Side-chain recognition between a minibinder and phosphoheptose isomerase

The target is a phosphoheptose isomerase, or possibly one domain of it, with the sequence: MSQRYCVDIDGTICTPTVGRDYHKAEPWQDRIKVLNKLYDEGNYIIYFTARAMGRFSDHPHSIASVKAEAVLFELTEKQLNDWGVKYHELIMGKPHADYFIDDKAWPDKVFFNDKR

The starting design is a helical minibinder of 93 residues: MTAGEKLLKEIQNLSPEERKEMKIAVAHLTEEQKKMILEAAKSKDEAEEGLKYIKVFERRGKRRAKQGEVPPDEKLTKLFADFKEELNKAAAQ

The two are predicted to dock like this:
Amino acid sequence: MSQRYCVDIDGTICTPTVGRDYHKAEPWQDRIKVLNKLYDEGNYIIYFTARAMGRFSDHPHSIASVKAEAVLFELTEKQLNDWGVKYHELIMGKPHADYFIDDKAWPDKVFFNDKR
Amino acid sequence: MTAGEKLLKEIQNLSPEERKEMKIAVAHLTEEQKKMILEAAKSKDEAEEGLKYIKVFERRGKRRAKQGEVPPDEKLTKLFADFKEELNKAAAQ
Repeated sequence: MSQRYCVDIDGTICTPTVGRDYHKAEPWQDRIKVLNKLYDEGNYIIYFTARAMGRFSDHPHSIASVKAEAVLFELTEKQLNDWGVKYHELIMGKPHADYFIDDKAWPDKVFFNDKR
Repeated sequence: MTAGEKLLKEIQNLSPEERKEMKIAVAHLTEEQKKMILEAAKSKDEAEEGLKYIKVFERRGKRRAKQGEVPPDEKLTKLFADFKEELNKAAAQ
């Protein structure tokens, strides 16, 4: 059965980023392989990231999301491509938040069944 | 050449499909986003930054067009014409 997956990037498929060092992110190929398999099985894969949203948090969300996308979309796109990630959409502008509470959310360690 | 002049030139060269996507993008701009673009349009020294914002809106327009979330054509045409007029004024400053 075809499903839609909305997946975080930093701390989920690659190392977490401290500060603004997104270019230093290193891929977790074991997790990427799992998600690529879902892609190959006909599922729709969306990557949704809060990259740079904290940097621009002094702006309304509509402005912050444009600024974040303008500065980091191309880097993020290149990283996903270089890491061999298969996806249908890359979406910037995920709200800057300490926690996400959602009835459809899976904690990453549970979803991937790993110890990261 | 200012960022606004570069954008106006790009608009002239859009395919019909690209033009529809740009109209959809413009229709979804908030007032603050429009101000952001118009302010960037005045700059010669930051023309590259203004073009990055344009890429953002083009990308978003493509996504919205795929989702079928579009205003009526007459509204799209009016909003796009109004935006081009404002852009022209900003680019001339």

The site centers on a target helix, where the nonpolar I63, V66, A70 and F73 lie among the polar S62, S65, K67, E69 and E74. The binder meets it with E32, Q33 and M36 from helix 3, and Y53, K55, V56, F57, R59 and R60 from helix 4.

All structures and outcomes here are computed predictions rather than laboratory measurements. Each mutant carries substitutions in the binder and is compared with the template, the best design up to that point.

1. K52F+Y53E+F57M scores far below the template. No reliable binding geometry emerges, so the new contacts are unknown. In the template, the rings of Y53 and F57 cover target V66, and Y53 also hydrogen-bonds to target K67, while K52 only grazes target A70. Losing both rings and bringing a charge to a nonpolar patch is a plausible cause.

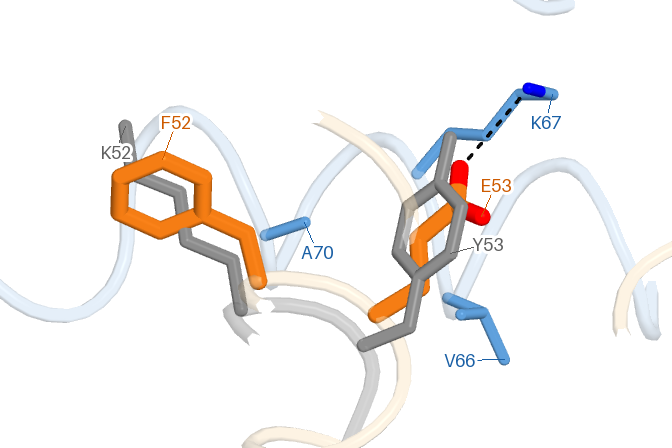
Y53E and K52F near target V66, K67 and A70, with old side chains in gray, new ones in orange and target residues in blue. Dashes in these pictures mark polar contacts in a single prediction; the description keeps to bonds found in a majority of the models.

2. L79D is a better predicted binder and becomes the template. The position lies in binder helix 5, where neither leucine nor aspartate keeps contact with the target. The contacts do not explain the gain, which may arise within the binder itself.

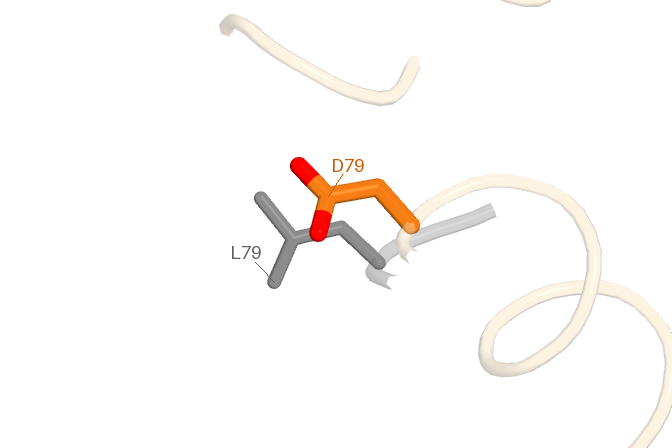
L79D, with no target residue near enough to be drawn.

3. R59N is predicted to impair binding severely. The arginine in binder helix 4 forms a salt bridge with target E69 and rests against target F73, whereas the short, neutral asparagine reaches neither. Binder R63 takes up a bridge to E69, which suggests that pairing this charge from elsewhere cannot replace everything R59 supplies.

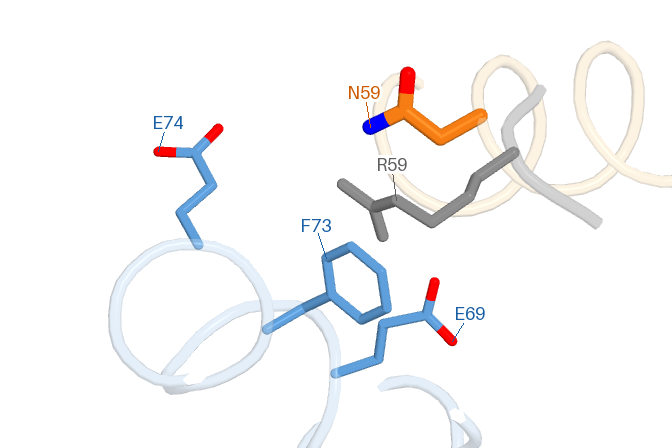
R59N beside target E69, F73 and E74.

4. With E32Y+K52I+F57Y, predicted affinity is much lower. Binder I52 settles against target A70 and Y57 still meets target V66, but helix 3 loses much of its hold: Y32 and M36 no longer engage target I63, and Q33 releases target V66 and the S62 backbone. New contacts from binder R60 and R63 apparently fail to compensate. The bulky Y32 may displace helix 3, although its effect is not isolated.

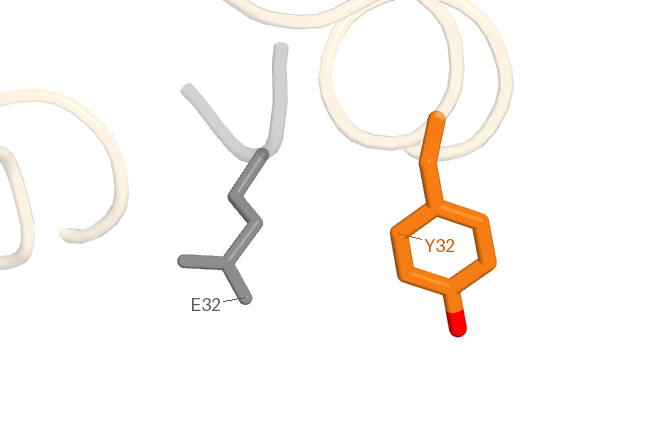
E32Y, with the old binder laid onto the new pose and no target residue close enough to draw.

5. E32T+V56D+R60Q is expected to be a far weaker binder, and it cannot be placed on the target with confidence. In the template, E32 touches target I63, V56 nestles among target V66, E69 and A70, and R60 bonds to target S65 and E69. Aspartate would put a negative charge beside E69 just as glutamine removes a positive one, probably a costly combination.

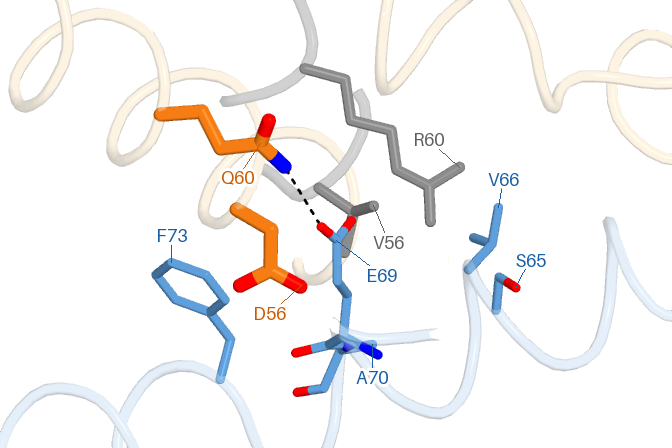
V56D and R60Q with target S65, V66, E69, A70 and F73.

6. E32D scores about level with the template and is not carried forward. The shorter acid still lies against target I63, and binder K52 gains contact with target A70. This position in helix 3 appears to tolerate the loss of a methylene group when the charge is kept.

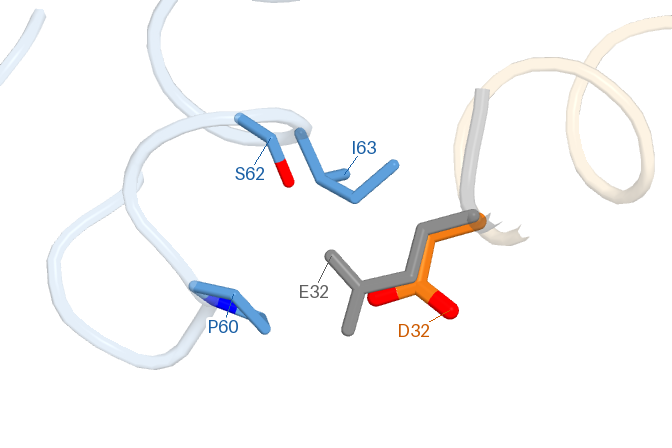
E32D beside target P60, S62 and I63.

7. F57L+R59I+Q67T is a poorer predicted binder. Leucine loses the contact that the ring made with target V66, and threonine gives up the hydrogen bond from binder Q67 to E89, on a target strand. Isoleucine still meets target F73 but cannot pair with E69. Binder Y53 and R60 also lose hydrogen bonding, so the shorter side chains seem to loosen helix 4 more widely.

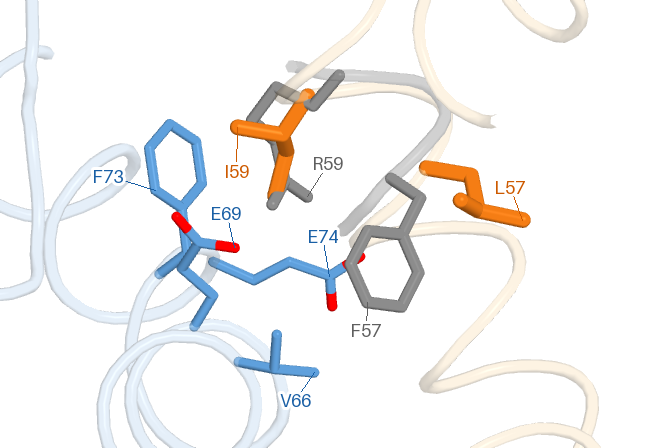
R59I and F57L with target V66, E69, F73 and E74.

8. Predicted affinity is lower for R60N. The arginine hydrogen-bonds to both the backbone and side chain of target S65 and forms a salt bridge with target E69, while asparagine makes no lasting contact. Being polar is evidently not enough here: the position seems to need the reach and charge of the guanidinium group.

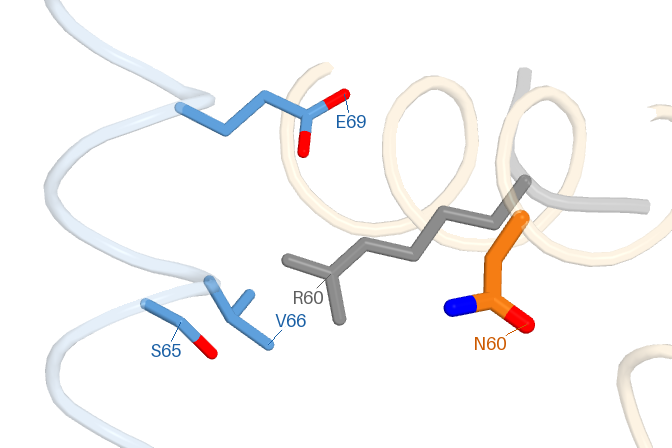
R60N beside target S65, V66 and E69.

9. Y53F scores below the template. The phenylalanine ring lies against target K67 and A70, but the hydrogen bond to K67 and the contact with target V66 are gone. Since only a hydroxyl group is removed, that group probably serves both to bond the lysine and to position the ring. A new salt bridge from binder R63 to target E89 does not make up the difference.

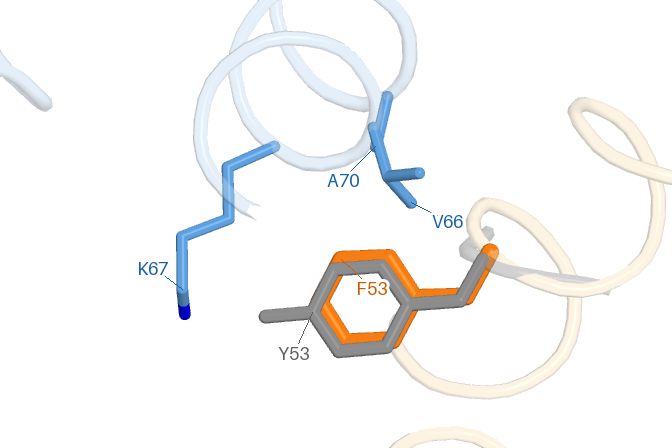
Y53F beside target V66, K67 and A70.

10. E32A+R59Q+Q67E is a much poorer predicted binder. Alanine preserves the contact with target I63, but glutamine at 59 loses the salt bridge to target E69 and the contact with F73. Binder E67 now holds a negative charge close to target E89, in place of a hydrogen bond. Lost attraction and added repulsion likely act together.

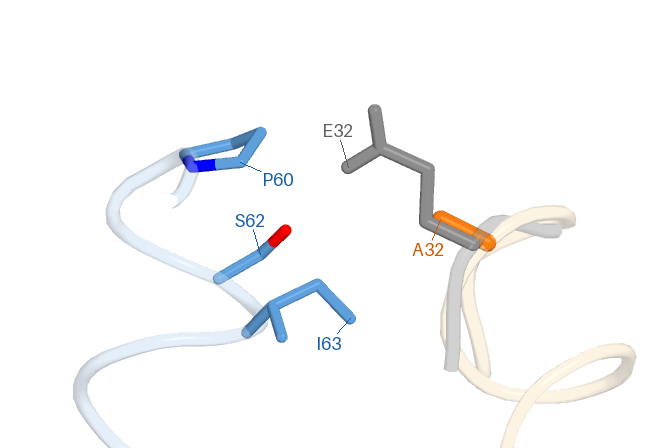
E32A beside target P60, S62 and I63.

11. K55H+R59L+Q67Y is predicted to impair binding greatly, and no dependable model of the complex results. The original side chains run along helix 4 and pair with target E74, E69 and E89, respectively. Removing positive charge opposite these acids is a reasonable explanation, though the share of each substitution is unknown.

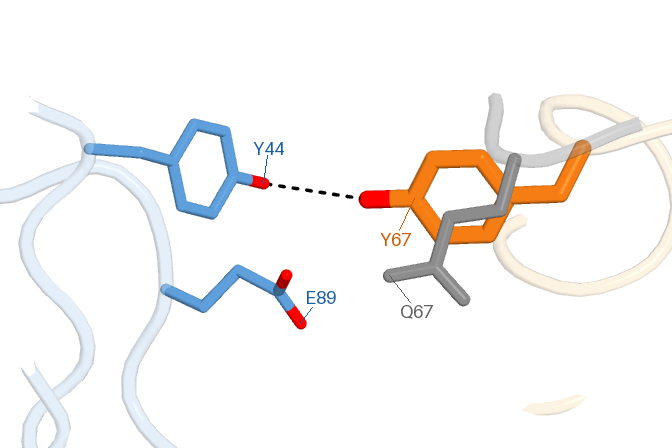
Q67Y near target Y44 and E89.

12. R64F+Q67H+D73E is predicted to improve binding, and all three substitutions join L79D in the template. Histidine keeps the hydrogen bond that glutamine made to target E89, while binder positions 64 and 73 have no stable target contact before or after. Elsewhere, binder K66 gains a hydrogen bond to target Y44, and R60 comes against target V66. Helix 4 may sit more favorably, but no single substitution can be credited.

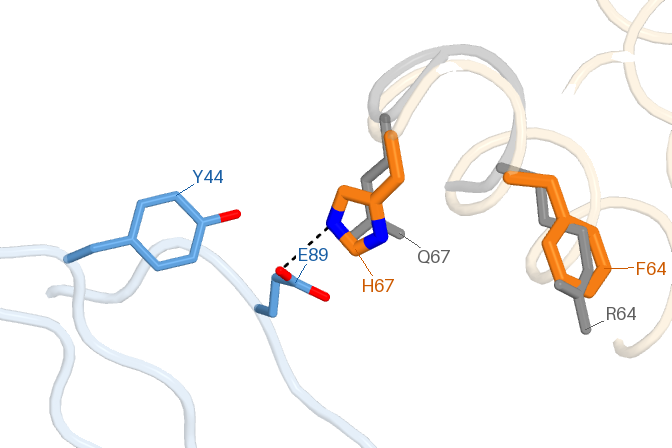
Q67H and R64F with target Y44 and E89.

13. Y53I+K55R+R63M scores far below the new template. Isoleucine only skims target V66 and A70 and cannot hydrogen-bond to K67. Arginine at 55 loses the salt bridge to target E74 despite keeping the charge, and methionine loses the one that the template's R63 makes to target E89. Binder Q33 and M36 also shed contacts, suggesting that the disturbance spreads to helix 3.

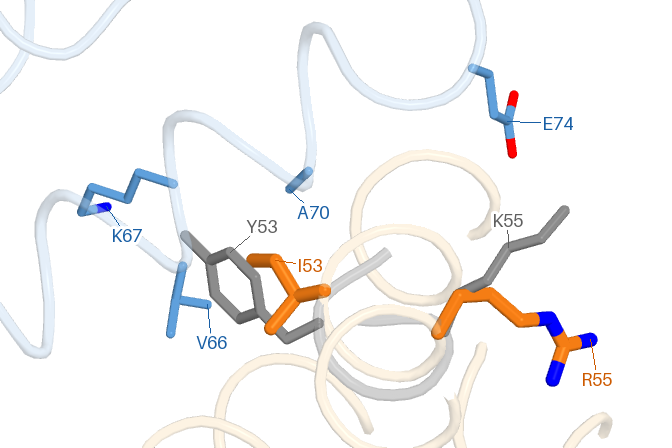
Y53I and K55R with target V66, K67, A70 and E74.

14. For E32Y+Q33M+V56N, predicted affinity is far lower, and the bound arrangement is too uncertain to interpret. In the template, E32 and Q33 both hydrogen-bond to target S62, and V56 sits against target V66, E69 and A70. Methionine cannot reproduce the amide's bond, and asparagine brings a polar group into a largely nonpolar contact. Either could contribute, as could the bulk of tyrosine.

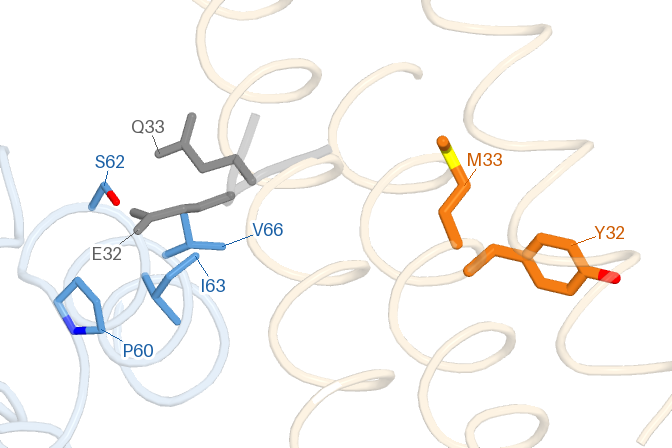
E32Y and Q33M, with the mutant laid onto the earlier design's pose, near target P60, S62, I63 and V66.

15. Q33M+K52P+Y53F is expected to be a much weaker binder. Methionine touches target S62 without bonding to its backbone, and phenylalanine retains only the contact with target V66. Binder E32 also loses its bond to S62, and binder F57 leaves V66. The original K52 hardly meets the target, but proline lacks a backbone NH and may distort helix 4.

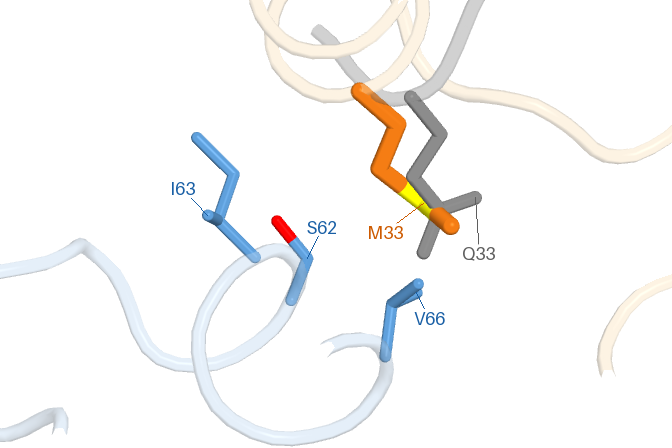
Q33M beside target S62, I63 and V66.

16. E21D+I37M+L38V scores above the template and replaces it. Position 21 lies in binder helix 2 and positions 37 and 38 in helix 3, and none engages the target persistently in either form. Binder M36 even loses its contact with target K67. The contacts do not account for the gain, though altered packing within the binder is possible.

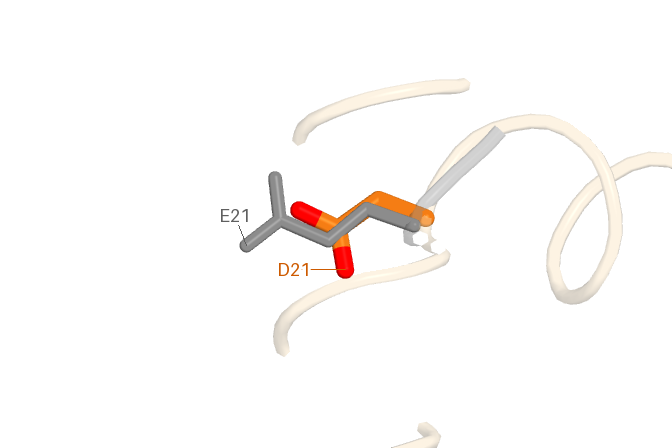
E21D, with no target residue near enough to be shown.

The best design is mutant 16, which carries E21D+I37M+L38V+R64F+Q67H+D73E+L79D. It is a far better predicted binder than the starting design, and its interface is modelled with confidence.

Its sequence is: MTAGEKLLKEIQNLSPEERKDMKIAVAHLTEEQKKMMVEAAKSKDEAEEGLKYIKVFERRGKRFAKHGEVPPEEKLTKDFADFKEELNKAAAQ

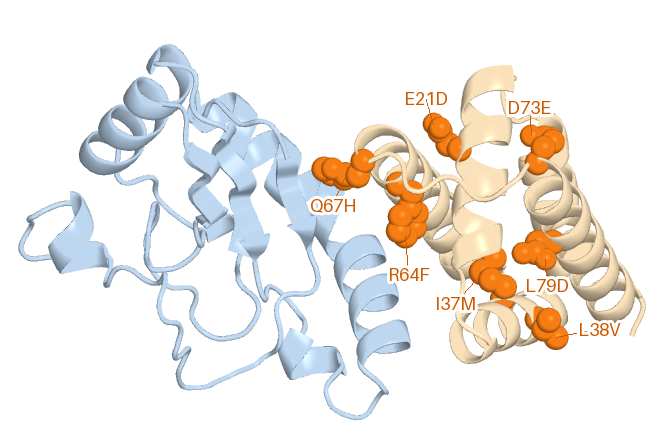
The final complex, with the target in pale blue, the binder in pale orange and side chains that differ from the start as orange spheres.

Against this target, the predictions favor a nonpolar center bordered by well-placed polar groups. Binder M36, Y53, V56 and F57 together cover target I63, V66 and A70. The clearest evidence, from single substitutions, favors tyrosine at 53 to bond target K67, arginine at 59 to span target E69 and F73, and arginine at 60 to join target S65 and E69.

At the edges, the evidence comes mostly from combined substitutions and is less certain. The predictions accept either acid at binder position 32, and favor glutamine at 33 for the backbone of target S62 and a hydrogen-bonding histidine or glutamine at 67 for target E89. They disfavor shortening the central arginines, polar residues at 56, tyrosine at 32, proline at 52 and an acid facing target E89. Every predicted gain leaves the central side chains intact and includes substitutions outside the contact surface, so such positions are worth exploring once the interface is in place.